Side-chain changes in a minibinder for a Xanthomonas immunity protein

A tyrosine near the end of the target chain stood out at this site, set in a stretch of aromatic and acidic residues and met by both a loop and a helix of the binder. The target was immunity protein 8 of a polymorphic toxin system from Xanthomonas, and the binder was a 79-residue minibinder. Every structure and change in binding described here was computed, not measured.

Target sequence: MKARLFGLHSDNWDLKNEQPDDPGCFSEELRAVIGPEDFEGGDNFFIEVCTPGWIKKRHYGPTWGRFMLIVENYDYDEIREFISEYVGSFEGAEWNEIAIKLSRVMSWEFEDYVHSEKNNNS

Starting binder sequence: MSGLSEETLKILRQYGLKFDLVVEIVKKGRARGNPGVTVDSVVDKALAKREGFMEKPISEKLLEEFKKAVEEQLKKEEQ

Computed backbone of the complex, before any changes:
Amino acid sequence: MKARLFGLHSDNWDLKNEQPDDPGCFSEELRAVIGPEDFEGGDNFFIEVCTPGWIKKRHYGPTWGRFMLIVENYDYDEIREFISEYVGSFEGAEWNEIAIKLSRVMSWEFEDYVHSEKNNNS
Amino acid sequence: MSGLSEETLKILRQYGLKFDLVVEIVKKGRARGNPGVTVDSVVDKALAKREGFMEKPISEKLLEEFKKAVEEQLKKEEQ
């Protein structure tokens, strides 16, 4: 099976029609809906889209850069295309296999719980 | 529907605690039969993601209020 990006959302603003106050200095957690391409939806994956200037101003001491997509400026079409192409590059025998691979760069909503899942869903 | 003030919810969001999202994640994990998905584990993961971005940790009182509100909402949605 292959993965597909079904949706990309922010809790704070309309990603397509709005932008941060400073497109060159921002951070926004995006919620990506990603699932098997033949499904009508998927799981939530979280991506912190941010700029180097924002990172320098906001962190306190050493911080892992996991789950970040670093961009020079806010550009919805560029961000969506990059995420969509990355997501579409993955194949696997089952969804959890693909989701584990995606979790290398995105925060999968079930990442820390994969090994505790029962057969009820797999 | 949380029963928390909008000011309180705004502070919680800064710590990565989004009420409706946490409720939905726990509901989905329970429906999939994943016992590792709990209010505590989802909250801990959200806080860990924001740890390096926050000047100080969330107060224990605020954290307990959030978890209680989430548990109450989950109970309502079971019936």
């Amino acid at each position: 099976m292959k993965a597909r990006l079904f949706g990309l959302h922010s809790d704070n603003w309309d990603l397509k029609n709005e932008q941060p106050d400073d497109p060159g200095c921002f951070s926004e957690e995006l919620r990506a809906v990603i699932g098997p391409e033949d499904f009508e939806g998927g799981d939530n994956f979280f991506i912190e889209v941010c700029t180097p200037g924002w990172i320098k101003k906001r962190h306190y001491g050493p911080t892992w850069g996991r789950f970040m997509l670093i961009v020079e400026n806010y550009d919805y079409d560029e961000i969506r295309e990059f995420i969509s192409e990355y997501v579409g590059s993955f194949e696997g025998a089952e969804w959890n296999e693909i989701a584990i691979k995606l979790s290398r760069v995105m925060s999968w909503e079930f990442e820390d719980y994969v090994h505790s899942e029962k057969n009820n869903n797999s | 529907m949380s029963g928390l003030s909008e000011e309180t919810l705004k502070i919680l969001r800064q710590y990565g605690l989004k009420f409706d999202l946490v409720v939905e994640i726990v509901k989905k994990g329970r429906a999939r039969g994943n016992p590792g998905v709990t209010v505590d584990s989802v909250v801990d993961k959200a806080l860990a993601k924001r740890e390096g971005f926050m000047e100080k940790p969330i107060s224990e009182k605020l954290l307990e209020e959030f978890k209680k509100a989430v548990e109450e909402q989950l109970k309502k949605e079971e019936q």

That tyrosine, Tyr113, lay against the binder's Asn34, Val37 and Ser41. Much of the remaining interface paired opposite charges: binder Lys18 with target Asp11 and Glu29, and, in the same order, Lys28 with Glu109, Arg32 with Asp43, Lys49 with Glu29, and Arg50 with Glu48. Binder Leu21, Ile25 and Phe53 added nonpolar contact. Each variant was made from, and compared with, the best design so far, called the template.

With A31H, the binder ended up with about the same predicted binding as before. Neither the alanine nor the histidine, in the binder's second helix, made lasting contact with the target, so the added ring apparently had nothing to engage. The starting design remained the template.

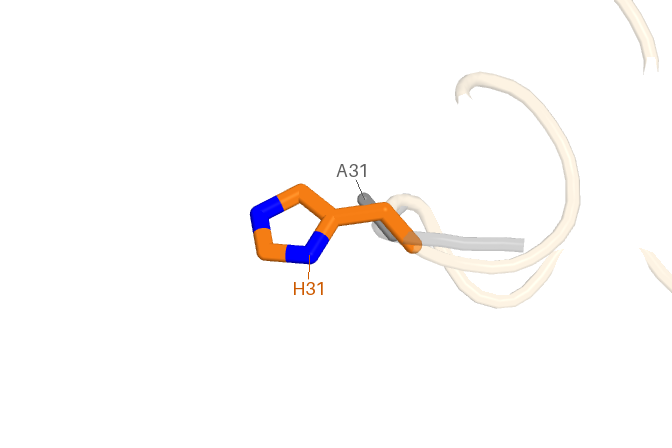
The A31H mutation, with the old side chain in gray and the new in orange; target residues, blue in other close-ups, were too distant to draw. Dashes in these pictures mark polar contacts in a single prediction; a bond that most other predictions lack is treated as absent in the text.

In models of the complex, the R50K variant bound about as favorably as the template. Arg50, in the binder's third helix, had formed a salt bridge with target Glu48, whereas the shorter lysine found no steady partner. Binder Glu55 also left target Tyr60. That particular bridge seemed dispensable, at least while the position stayed positive. The template kept its arginine.

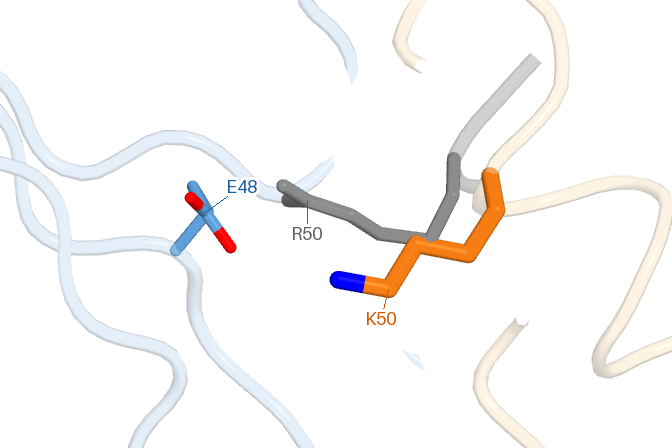
The R50K mutation beside target Glu48.

For predicted binding, G33W was neutral. The glycine, in the loop after the binder's second helix, only grazed Lys118 and Asn120 in the target's tail. The tryptophan could not be placed reliably, so its contacts offered no explanation, and it was not kept.

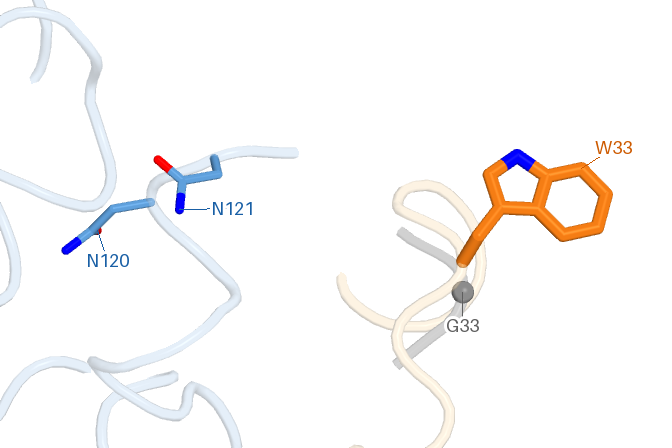
The G33W mutation with target Asn120 and Asn121.

A31R rendered the binder neither more nor less potent in the predictions. Like histidine before it, arginine found no steady partner here, although binder Lys28 gained a hydrogen bond to the backbone of target Gly42. An extra positive charge was apparently not enough, even against an acidic site. The alanine stayed.

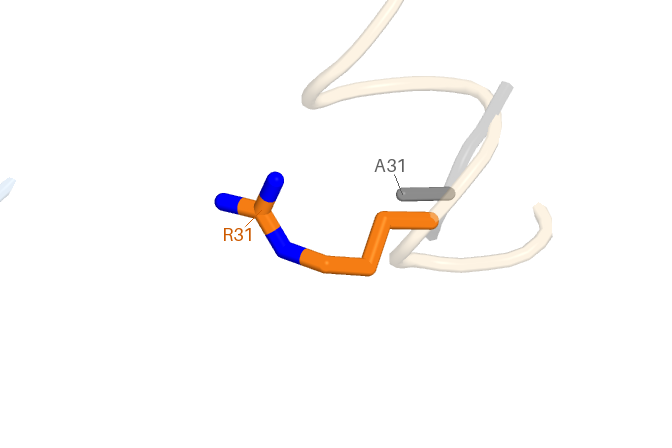
The A31R mutation, with no target residue near enough to draw.

The K49R variant's predicted affinity increased greatly. Lys49, in the binder's third helix, had bridged to target Glu29 and rested against Phe67 and Ser107. Arginine preserved all of this and also reached target Phe46. Its flat guanidinium group can pair with a carboxylate while lying against an aromatic ring, which probably suited this mixed patch. Elsewhere, binder Leu21 gained contact with target Arg31, and binder Lys28 bonded to the backbone of target Gly42. This variant became the template.

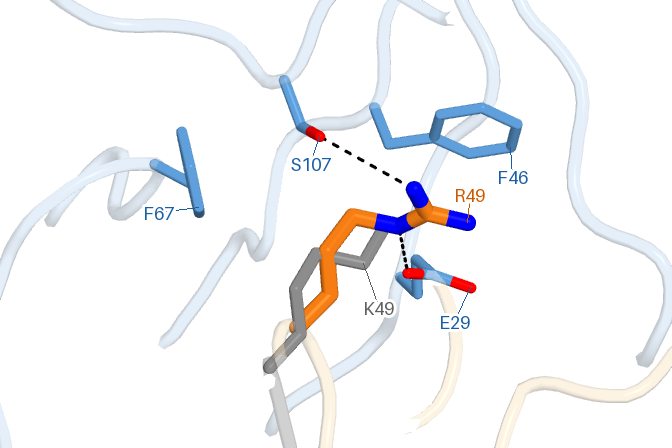
The K49R mutation among target Glu29, Phe46, Phe67 and Ser107.

E55K left the modelled binder no more or less sticky toward the target. In the loop after the third helix, the glutamate had only brushed target Tyr60 in this template. Lysine lay more fully against that ring, while binder Lys45 lost its hydrogen bond to the backbone of target Trp108. The charge reversal was not carried forward.

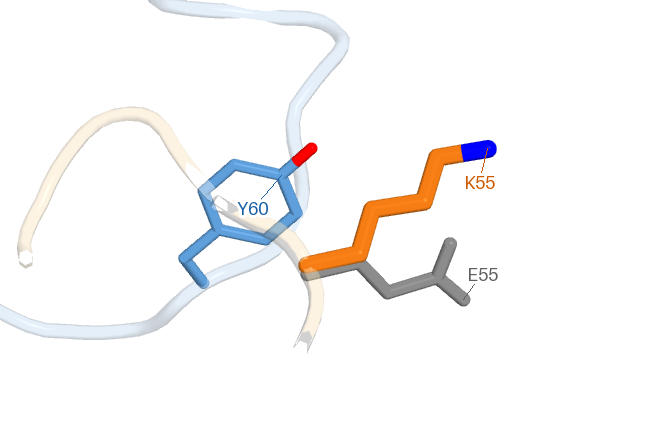
The E55K mutation beside target Tyr60.

As for K18N, the binder ended up binding far better in the predictions. Lys18, in the loop before the second helix, had formed salt bridges with target Asp11 and Glu29. Asparagine gave these up but stayed against Asp11 and hydrogen-bonded to it. The contacts alone did not explain so large a gain. Possibly a short, neutral side chain cost less to immobilize and strip of water than a long, charged one. The template now carried K18N+K49R.

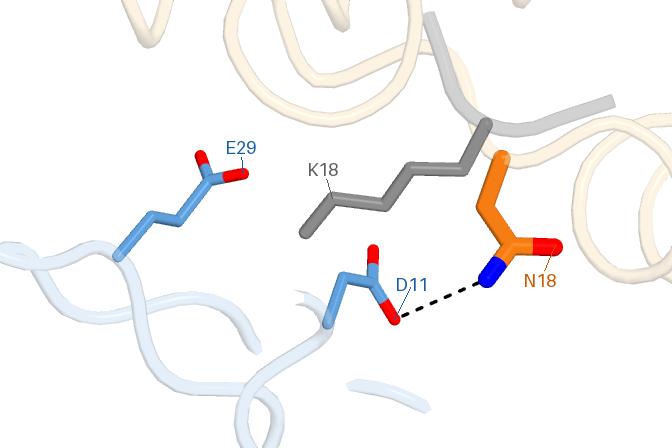
The K18N mutation with target Asp11 and Glu29.

In the computed complex, the P35E variant bound about as favorably as the template. Neither proline nor glutamate held a steady target contact from this spot in the loop between the binder's second and third helices. The proline was retained.

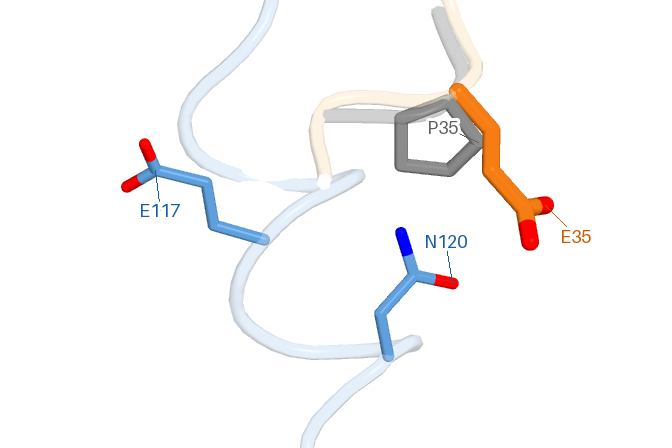
The P35E mutation with target Glu117 and Asn120.

G16N was detrimental to predicted binding. This binder loop glycine had scarcely reached target Glu29, and asparagine both pressed against it and made a hydrogen bond. However, binder Arg50 lost its contact with Glu29, and binder Lys45 lost its hydrogen bond to target Ser107 and its contact with Glu109. The new side chain may have displaced useful neighbors or strained a loop suited to glycine. It was set aside.

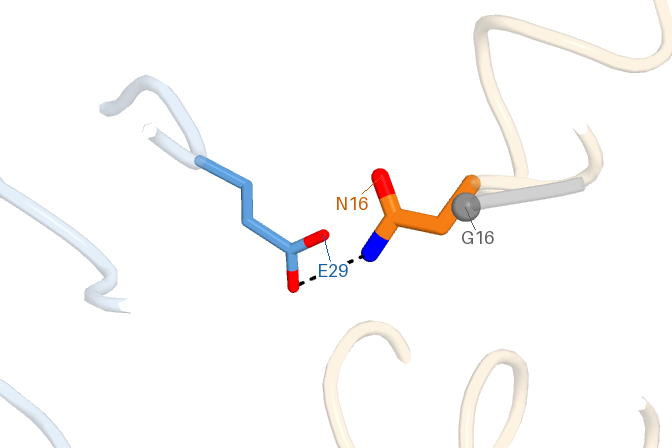
The G16N mutation beside target Glu29.

F53W rendered the binder less potent at binding the target, as modelled. Phe53, in the loop after the third helix, had sat against target Glu48 and Met68. Tryptophan kept both and added Trp54, while binder Lys45 lost its bond to the backbone of target Trp108. The larger ring touched more of the target but perhaps fitted less comfortably, and phenylalanine stayed.

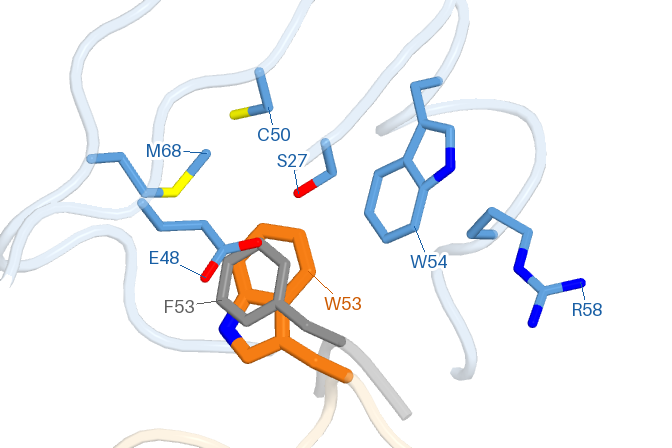
The F53W mutation with target residues including Glu48, Trp54 and Met68.

The N34Y variant's computed affinity increased. In this template, the binder's loop residue Asn34 had only skimmed target Phe110 and Glu117. Tyrosine settled against target Phe110, Tyr113 and Val114 and hydrogen-bonded to Asn96. Covering that nonpolar surface with a ring probably outweighed the losses at binder Lys45, which let go of target Ser107, Trp108 and Glu109. The template became K18N+N34Y+K49R.

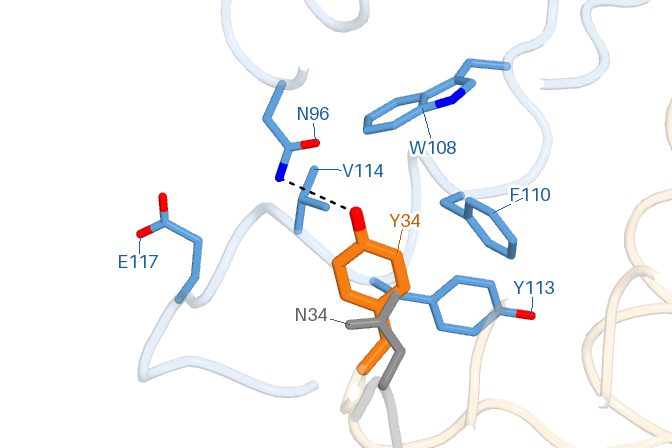
The N34Y mutation with target residues including Asn96, Phe110, Tyr113 and Val114.

R32D made the binder less sticky toward the target in the predictions. From the second helix, Arg32 had bridged to target Asp43 and lain against Phe110. Aspartate held neither contact, and binder Ile25 also came away from Phe110. The short side chain presumably lacked the reach, and its negative charge may have been unwelcome near Asp43. The template was unchanged.

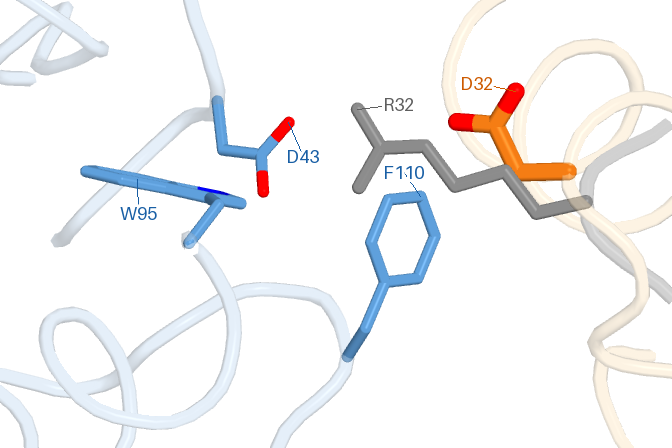
The R32D mutation with target Asp43, Trp95 and Phe110.

When P35E was tried on the newer template, predicted binding again ended up about the same. The proline had lightly touched target Tyr113, whereas the glutamate's backbone hydrogen-bonded to that of target Val114. The backbones of binder Arg32 and Gly33 bonded to target His115 and Ser116, respectively, and binder Tyr34 exchanged target Val114 for Trp108. Meanwhile, binder Arg32 and Lys45 lost their packing against target Phe110 and Glu111. Gains and losses seemingly cancelled, and proline stayed.

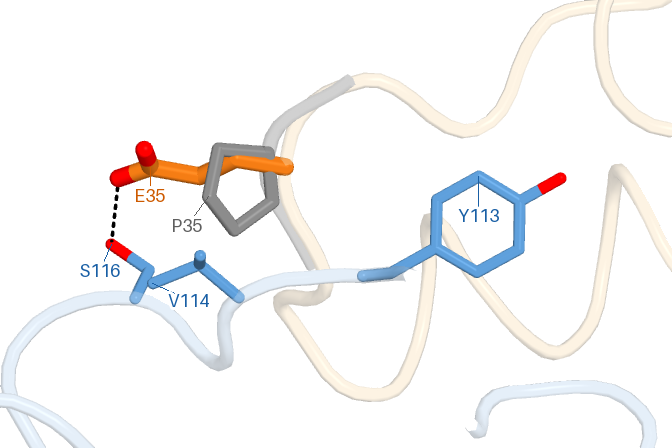
The P35E mutation with target Tyr113, Val114 and Ser116.

In models of the complex, the L21F variant bound less favorably than the template. Leu21, in the binder's second helix, had touched both Arg31 and Phe46 of the target, but phenylalanine kept only Arg31. A rigid, flat ring apparently could not follow the surface as the branched leucine did, and it was not adopted.

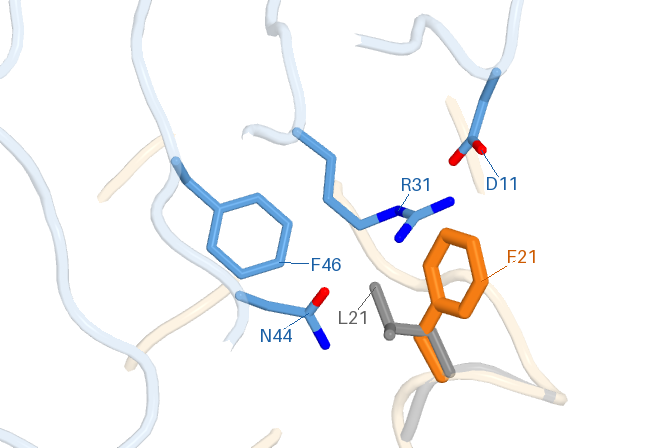
The L21F mutation with target Asp11, Arg31, Asn44 and Phe46.

For predicted binding, L21Y was detrimental too. Tyrosine likewise kept target Arg31 and lost Phe46, and a restored bond from binder Lys45 to the backbone of target Trp108 did not compensate. The shared loss suggested that leucine's shape mattered more than added bulk, and leucine remained.

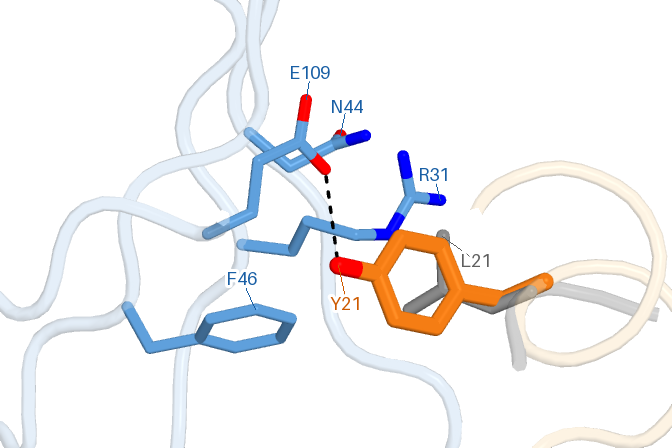
The L21Y mutation with target Arg31, Asn44, Phe46 and Glu109.

R32V was predicted to render the binder less potent. Valine lost the arginine's contacts with target Asp43 and Phe110, although binder Lys45 regained contact with target Glu109. Since valine is uncharged, repulsion could not account for both results at this position. The likelier common cause was the loss of arginine's reach and positive charge, so Arg32 was kept.

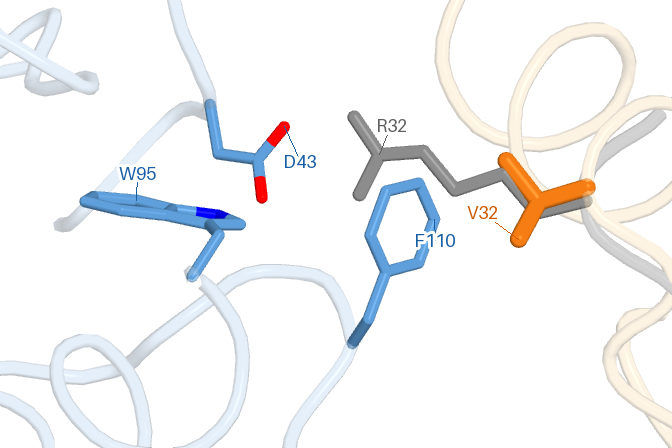
The R32V mutation with target Asp43, Trp95 and Phe110.

The Y34F variant's predicted affinity was maintained. Removing the hydroxyl ended the hydrogen bond to target Asn96, but the ring stayed against target Phe110, Tyr113 and Val114 and also met Trp108. This pointed to aromatic packing as the main source of the earlier gain at this position. The template retained tyrosine.

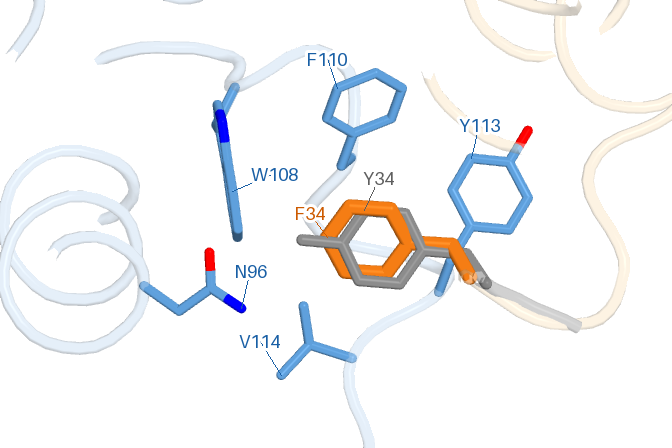
The Y34F mutation with target Asn96, Trp108, Phe110, Tyr113 and Val114.

Q14D left the binder about as sticky as before in the calculations. Glutamine and aspartate alike made only glancing contact with target Asn12 from the binder's first helix, probably too peripheral a place for the new charge to matter. The mutation was not kept.

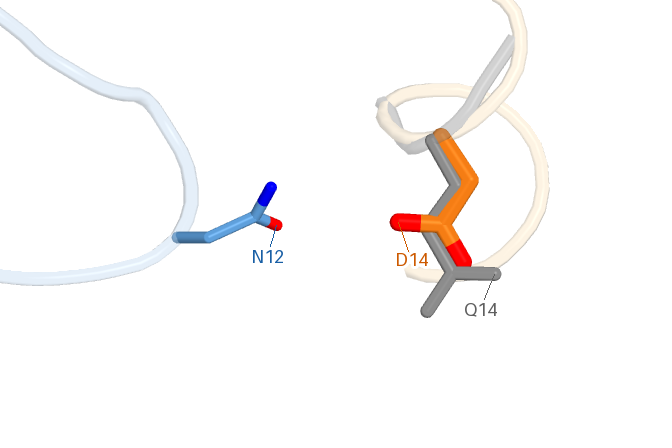
The Q14D mutation beside target Asn12.

As for R50M, the binder ended up with worse predicted binding. Methionine stayed against target Glu29 but could not form the salt bridge with Glu48. Binder Arg49 traded packing against target Ser107 for Glu29, and binder Phe53 left target Trp54 and Met68 for Ser27. Because lysine had lost the same bridge harmlessly, the cause may have been the missing positive charge or these disturbed neighbors, though lysine was tested on an earlier template. Arginine stayed.

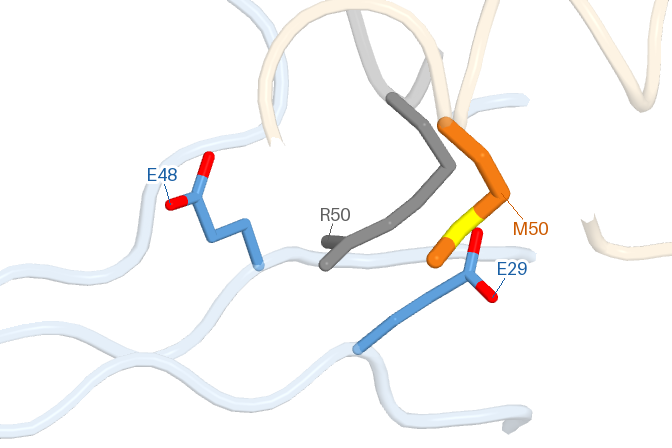
The R50M mutation with target Glu29 and Glu48.

The best design overall was K18N+N34Y+K49R. It was predicted to bind far better than the starting design, and its interface was modelled with confidence.

Final binder sequence: MSGLSEETLKILRQYGLNFDLVVEIVKKGRARGYPGVTVDSVVDKALARREGFMEKPISEKLLEEFKKAVEEQLKKEEQ

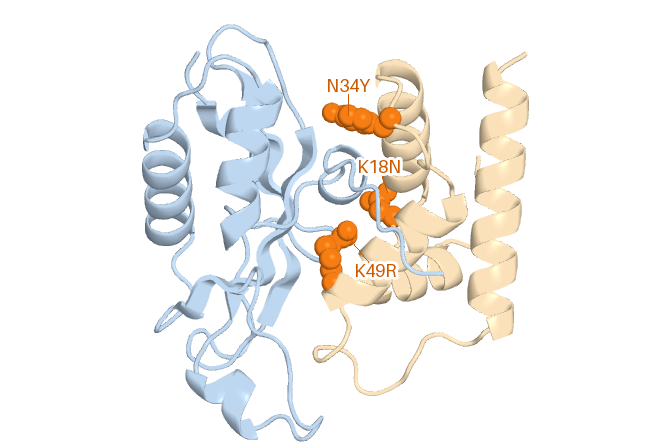
The whole final complex, with the target in pale blue, the binder in pale orange and the side chains that differ from the start as orange spheres.

The predictions favored a binder that met this target's acidic and aromatic residues together. They preferred arginine at binder position 49, against target Glu29 and Phe46, and at position 32, against target Asp43 and Phe110, with a positive side chain at position 50 near target Glu48. Binder position 18 did better with a small, neutral asparagine beside target Asp11 than with lysine. Position 34 called for an aromatic ring, tyrosine or phenylalanine, against target Phe110, Tyr113 and Val114. Leucine suited binder position 21 and phenylalanine position 53. The binder's Ile25, Lys28, Val37, Ser41 and Lys45 also lined the final interface, but were never varied.

The predictions disfavored aromatic rings at binder position 21, tryptophan at 53, asparagine in place of Gly16, and replacements that removed the positive charge at 32 or 50. The mutations tried at binder positions 14, 31, 33, 35 and 55 made little difference. Added charge or contact did not reliably improve predicted binding, which seemed to depend more on how each side chain fitted its own patch of the target.